Q: A threonine at the end of a helix in ribose-5-phosphate isomerase B lies beneath two helices of a 91-residue minibinder.

The target is: MKIAIGSDHAGFKYKEQIIAHLKELGHEVKDCGTYSLDSTDYPLWIIPTAEAVARGECERGIVLGGSGNGEAMAANKVKGVRCALCWSDETAQLSRQHNNSNVLSIGERMISIEIALRIVDIWLTTEFEGGRHVNRIAELDRYEAGQPMQ

The starting binder is: SLLGRGQDVVRLVERAVRSINNELSLLSLAKILKHNAKKQVRKLKRHLRRYGRSGSISSSTARQMHSAIRRLKRGIRQLRRKIRRIRRAHQ

Folding the sequences together gives this model.
């Protein structure tokens, strides 16, 4: 699978470790930055990551920061992106099963690298369940398009 | 693709089986990966039944799907055993 990944400086170390993990599993990775520990503004890197997913260049995206909140907010500004902040096995699973998330946000300061890699593994292998969730996502898509939700 | 997705799950499950120990915190991970592997087996089997008769799947692709199914089933048995070990260790 081709996966876009981006972070600010606060998520940089986890980003590098997740890139190595994804490549070891046989994924193709688009690294959208940042590229050092130098202080930087997260939208500069997260927006390009989310756009790569939205335009279909990458199937999934992963964004990282300190808490992951700002990164999730930034990614969700991009039409067609459903970014989920995940911090546990269950949030990773449910964001896929129920919400069909296509971008994952992780906070480096909030969870260990071991938990982060578990979240990535669960998130990449968990299928969307469809059912009642399809119409709810369609309501969000219509809202994004400037259309009535129902 | 469906085959590519199945191969991703195979690689992840096989790696997880090697790394999951008896720590209680890994019970959730083992259960979720077993569930995901079972769903992938069902999808691959359904695809082979539906499209194998129409000839729309090459013999090479069909062989790879069958291989993925066998590896996933092995991983499911190994994950089931891991789950039992974790539960016994923390009863």
């Amino acid at each position: 699978m081709k996966i876009a990944i981006g972070s600010d400086h606060a998520g940089f170390k986890y980003k590098e470790q997740i890139i190595a993990h994804l490549k070891e599993l046989g994924h193709e990775v688009k690294d959208c930055g940042t590229y050092s520990l130098d202080s930087t503004d997260y939208p500069l890197w997260i927006i390009p990551t989310a756009e790569a997913v939205a335009r279909g260049e990458c199937e999934r995206g992963i964004v990282l920061g300190g808490s992951g909140n700002g990164e999730a907010m930034a990614a969700n500004k991009v039409k067609g992106v459903r970014c989920a902040l995940c911090w546990s096995d269950e949030t990773a699973q449910l964001s896929r099963q129920h919400n069909n998330s296509n971008v994952l946000s992780i906070g480096e300061r909030m969870i260990s690298i071991e938990i982060a890699l578990r979240i990535v593994d669960i998130w990449l292998t968990t299928e969307f369940e469809g059912g009642r969730h399809v119409n709810r996502i369609a309501e969000l898509d219509r809202y994004e398009a400037g259309q009535p939700m129902q | 693709s469906l085959l590519g997705r199945g191969q991703d799950v195979v690689r992840l499950v096989e790696r997880a089986v090697r790394s999951i120990n008896n720590e209680l915190s890994l019970l959730s991970l083992a259960k979720i990966l077993k569930h995901n592997a079972k769903k992938q087996v069902r999808k691959l089997k359904r695809h082979l039944r539906r499209y194998g008769r129409s000839g729309s799947i090459s013999s090479s692709t069909a062989r790879q799907m069958h291989s993925a199914i066998r590896r996933l089933k092995r991983g499911i048995r190994q994950l089931r055993r891991k789950i039992r070990r974790i539960r016994r260790a923390h009863q």

How are its mutations judged?

A: Each candidate is compared with the template, the best design so far. Structures and changes in binding alike are computed, not measured.

Q: Binder L12, on helix 1, rests against that threonine, T125, and target D121. Does L12->V compromise binding relative to the start?

A: No, it is a large predicted improvement and becomes the template. Valine keeps both contacts and adds target L25, while binder R11 and R15 settle against target L25 and H21, respectively. The shorter side chain may let the helix sit closer.

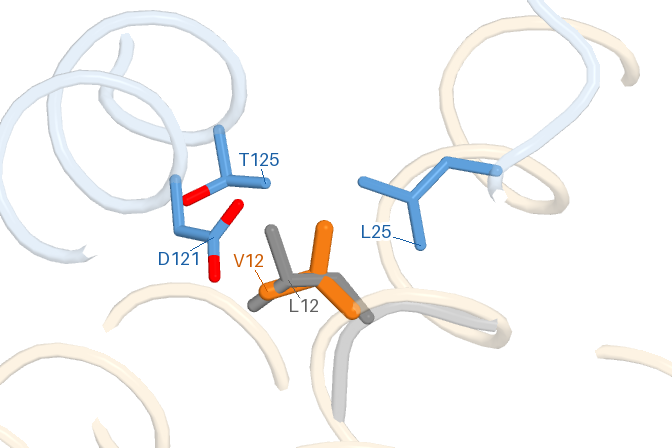
L12->V beside target L25, D121 and T125, with the old side chain gray, the new one orange and target residues blue. Only one of the repeated predictions is pictured each time, with dashes for its possible hydrogen bonds; a bond that most other predictions lack is treated as absent in the text.

Q: Binder K43, on helix 2, forms a salt bridge with target E127. Does K43->R give better affinity than the template has?

A: No, predicted affinity is about equal, and lysine stays. Arginine keeps the bridge, so either positive side chain seems to serve.

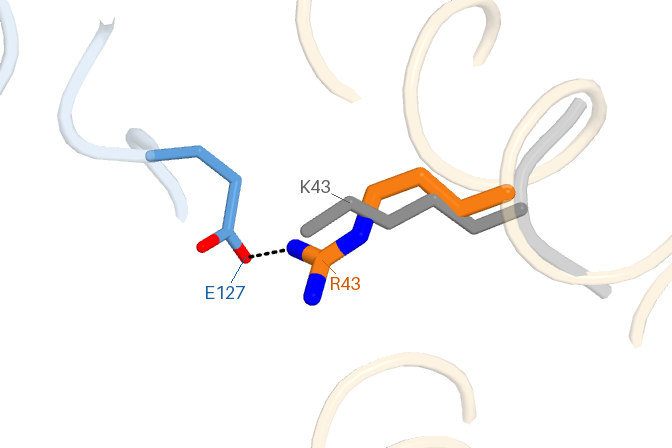
K43->R beside target E127.

Q: On helix 2, the backbone of binder S25 hydrogen-bonds to target R118. Binder L29 lies against target R118 and I122, its backbone bonding to target D89. Should S25->E/L29->D go into affinity maturation?

A: No; it is predicted to undermine binding severely. No reliable pose emerges, so the new contacts are unknown. A carboxylate against hydrophobic target I122 could be costly, but the two mutations cannot be separated.

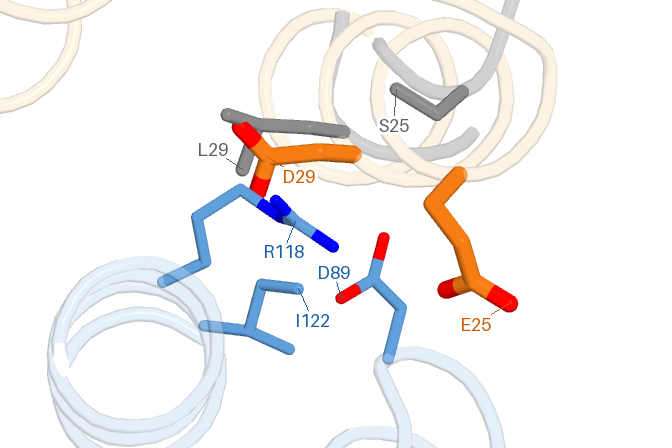
S25->E/L29->D with target D89, R118 and I122.

Q: Binder R11 touches target L25, and binder N36, on helix 2, hydrogen-bonds to target T125 and T126. Does R11->E/N36->H compromise binding?

A: Yes, predicted binding is far weaker, and the binder cannot be placed with confidence. Histidine may not fit asparagine's hydrogen-bonding geometry, though the charge reversal could also contribute.

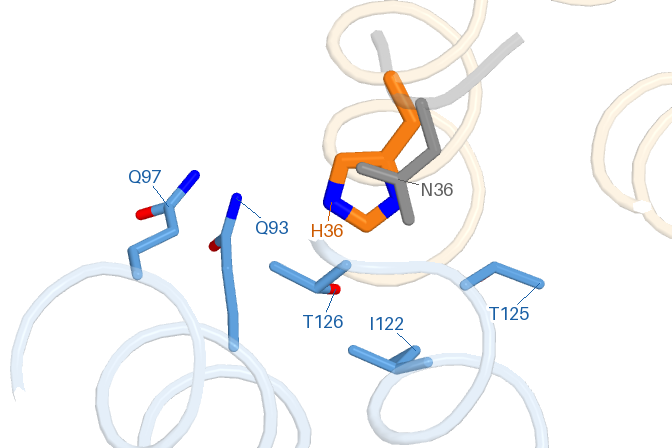
N36->H among target Q93, Q97, I122, T125 and T126.

Q: Binder V12 sits among target L25, D121 and T125. Does V12->D give better affinity?

A: No, far poorer predicted affinity, with no dependable pose. Aspartate would probably have to shed water beside a leucine while facing the like charge of target D121.

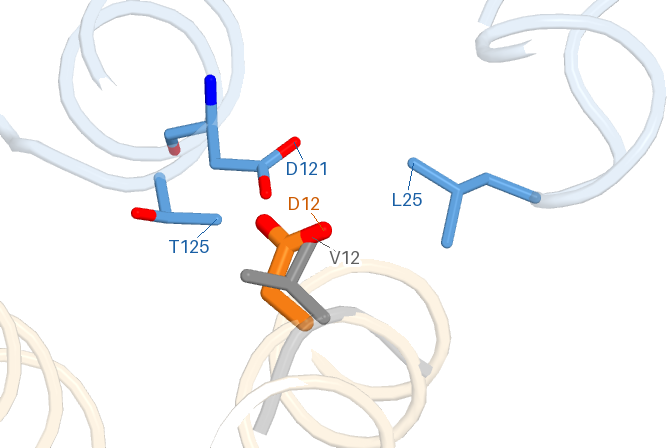
V12->D laid onto the template's pose, with target L25, D121 and T125.

Q: Binder D8, on helix 1, touches target H27, and binder Q40, on helix 2, hydrogen-bonds to target E127. Should D8->T/Q40->M be carried forward?

A: Yes; it is expected to boost binding, and the pair joins the template. Threonine touches target H27 and L124, while methionine lies along target E127. Binder R5 loses its salt bridge to target E59 and leans on target E127. Added nonpolar contact may explain the gain, but neither mutation can be credited alone.

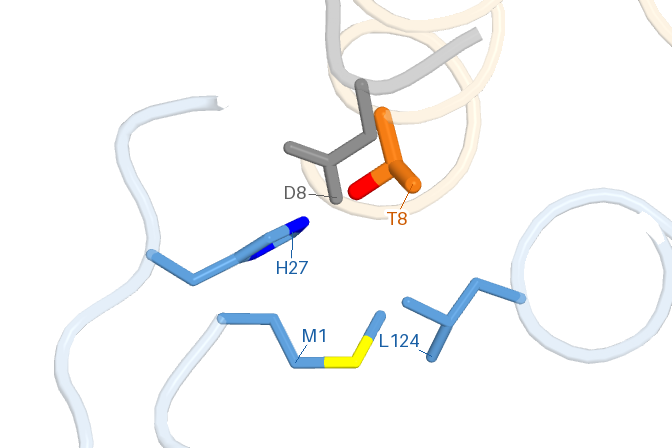
D8->T with target M1, H27 and L124.

Q: Binder R15, on helix 1, hydrogen-bonds to target H21, pairs with target E24 and touches target L25. Does R15->H compromise binding?

A: No, it roughly matches the template in prediction, and arginine stays. Histidine keeps only the contact with target L25, suggesting that arginine's polar interactions add little.

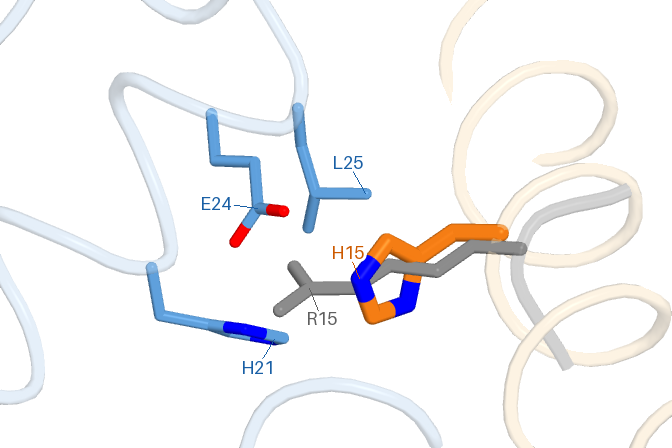
R15->H with target H21, E24 and L25.

Q: Binder S1, in the terminal loop, grazes target E59, and binder R11 touches target L25. Does S1->N/R11->K give better affinity?

A: No, computed affinity is about equal, so the template stands. Asparagine finds no lasting partner, while lysine touches target L25 and hydrogen-bonds to its backbone. Lysine seems an adequate stand-in for arginine.

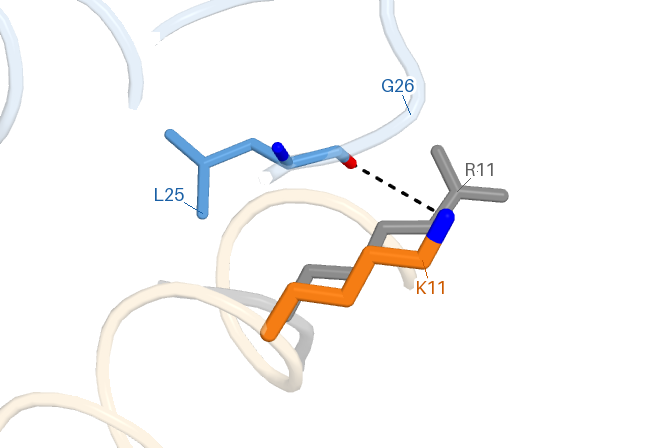
R11->K with target L25 and G26.

Q: Binder V9, on helix 1, rests on target T125. Should V9->K go into affinity maturation?

A: No; it greatly undermines modelled binding. Lysine bonds to the backbone of target T125 and forms a salt bridge with target E127. However, binder M40 and K43 lose their packing against that glutamate, and binder T8 leaves target L124. The long, charged side chain may disturb its neighbours more than its new bonds repay.

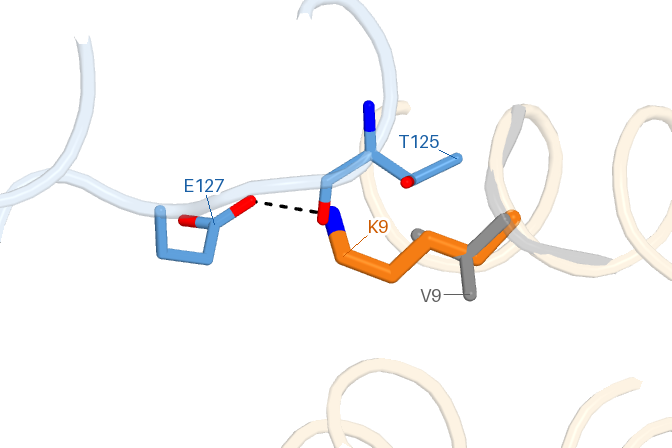
V9->K with target T125 and E127.

Q: Binder R15 still meets target H21, E24 and L25. Does R15->L compromise binding?

A: No, predicted binding is about level, and the template is unchanged. Leucine lies against target E24 and L25 without polar bonds, again suggesting that the salt bridge is dispensable.

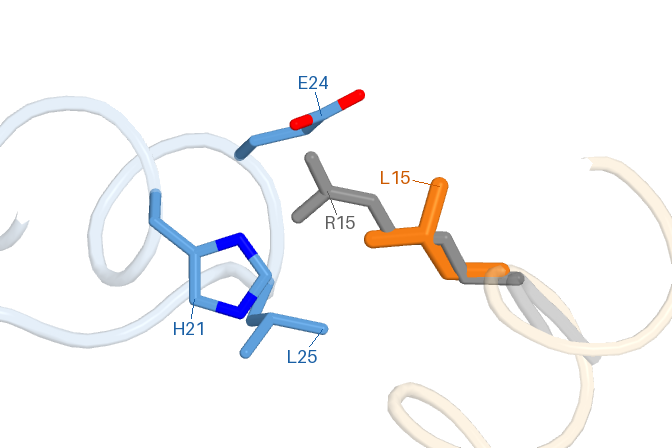
R15->L with target H21, E24 and L25.

Q: Binder T8 touches target H27 and L124, while binder I32, on helix 2, nestles against target D89, Q93 and I122. Does T8->I/I32->T give better affinity?

A: No, far poorer predicted affinity. The new isoleucine keeps its position's contacts and adds target M1, but the new threonine retains only target I122. Lost packing at binder position 32 is a plausible cause, though the pair does not isolate it.

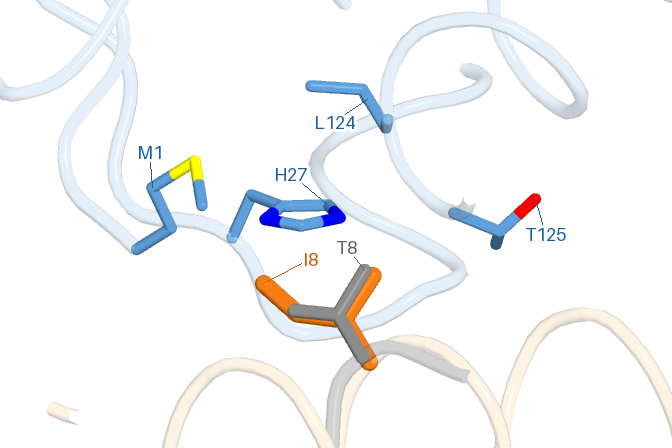
T8->I with target M1, H27, L124 and T125.

Q: Binder M40 lies along target E127. Should M40->Y be carried forward?

A: No; it is expected to weaken binding greatly. Tyrosine touches and hydrogen-bonds to target E127, but binder R5, T8 and R15 lose packing against target E127, L124 and L25, respectively. The rigid ring may nudge helix 1 out of place.

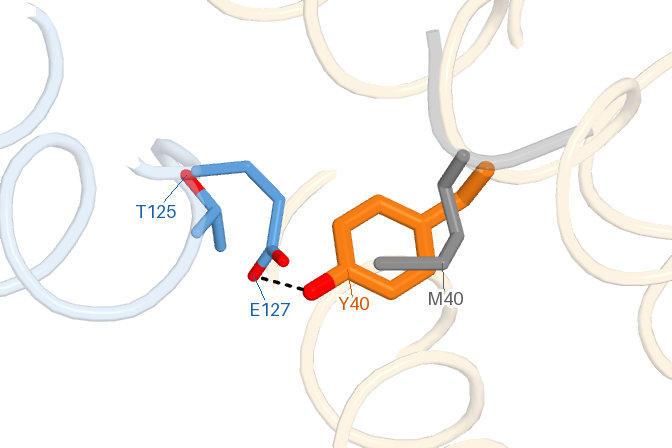
M40->Y with target T125 and E127.

Q: Binder I32 contacts target D89, Q93 and I122. Does I32->D compromise binding?

A: Yes, predicted binding falls sharply. The pose shifts, and aspartate trades those contacts for a salt bridge with target R82. A negative charge probably suits neither hydrophobic I122 nor acidic D89 on the target.

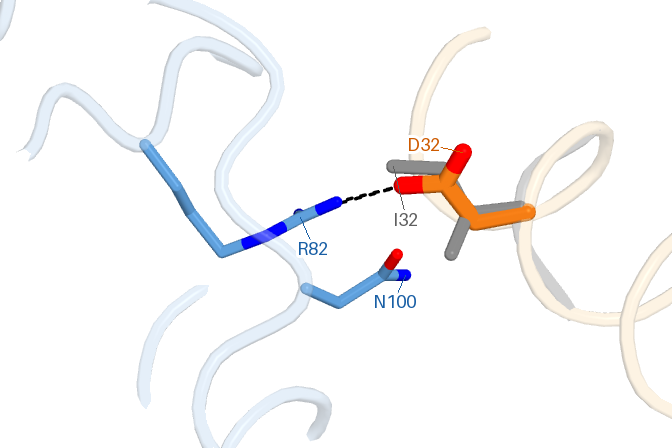
I32->D with target R82 and N100, the old binder laid onto the new pose.

Q: Binder L29 lies against target R118 and I122. Does L29->Y give better affinity?

A: Yes, better predicted affinity, and this becomes the template. Tyrosine keeps both contacts, touches and hydrogen-bonds to target D121, and regains the backbone bond to target D89. Its ring seems to preserve leucine's packing while its hydroxyl reaches a polar partner.

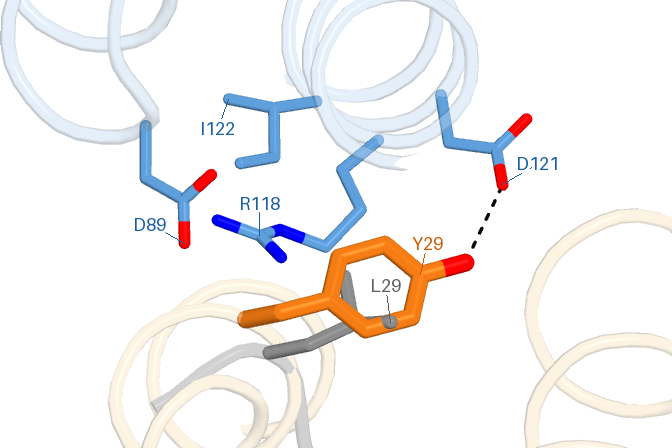
L29->Y with target D89, R118, D121 and I122.

Q: Binder R5, on helix 1, forms a salt bridge with target E127, and binder L33, on helix 2, only brushes target D121 and T125. Should R5->V/L33->I go into affinity maturation?

A: No; it is predicted to undermine binding. Isoleucine settles against target D121 and I122, but valine has no stable partner, and binder T8 and M40 lose target L124 and E127, respectively. Losing the salt bridge may matter, though either mutation could be responsible.

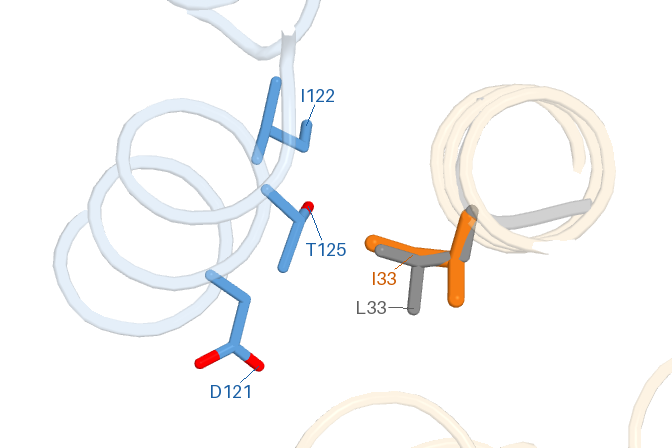
L33->I with target D121, I122 and T125.

Q: Binder R11 touches target L25 and hydrogen-bonds to its backbone. Does R11->L compromise binding?

A: No, modelled binding about matches the template's, and arginine stays. Leucine keeps the packing without the hydrogen bond, which therefore seems to contribute little.

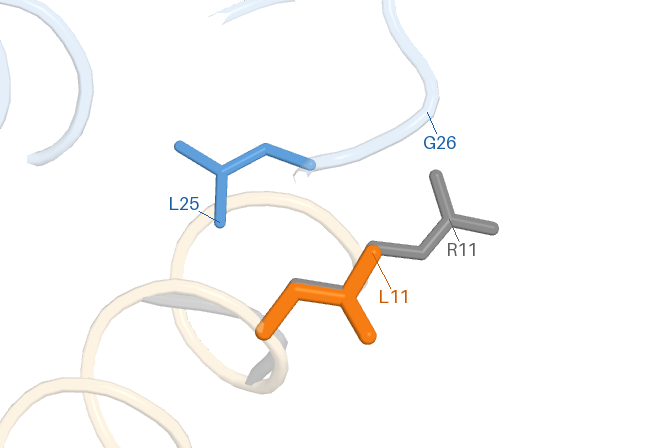
R11->L with target L25 and G26.

Q: Which design comes out best overall?

A: The one carrying D8->T/L12->V/L29->Y/Q40->M. It is predicted to bind far better than the start, and its interface is modelled with confidence.

Its sequence is: SLLGRGQTVVRVVERAVRSINNELSLLSYAKILKHNAKKMVRKLKRHLRRYGRSGSISSSTARQMHSAIRRLKRGIRQLRRKIRRIRRAHQ

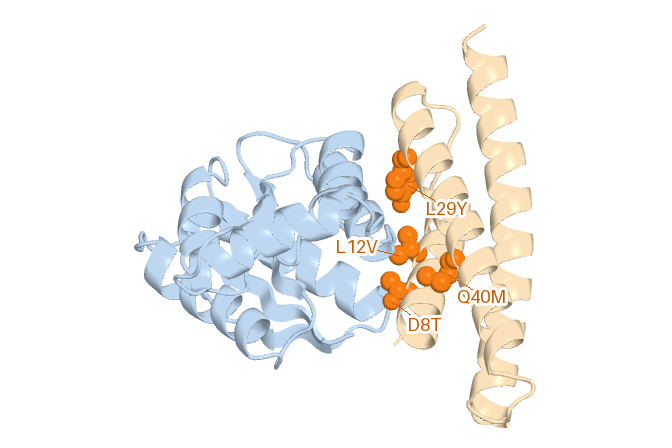
The final complex, with the target pale blue, the binder pale orange and side chains that differ from the start as orange spheres.

Q: What does this target want from a binder?

A: The predictions favor close packing around target I122 and T125. On the binder, that means valine at 9 and 12, isoleucine at 32, and tyrosine at 29, which also bonds to target D121. Threonine at 8 and methionine at 40 are favored as a pair.

Around this core, binder N36 hydrogen-bonds to target T125 and T126, and positive side chains at binder positions 5 and 43 pair with target E127, although no candidate isolates the value of N36 or R5. Binder positions 11 and 15 are more forgiving, each accepting leucine against target L25.

The predictions disfavor aspartate at binder positions 12 and 32, lysine at 9 and tyrosine at 40. Here, a new salt bridge or hydrogen bond does not appear to make up for disrupted packing.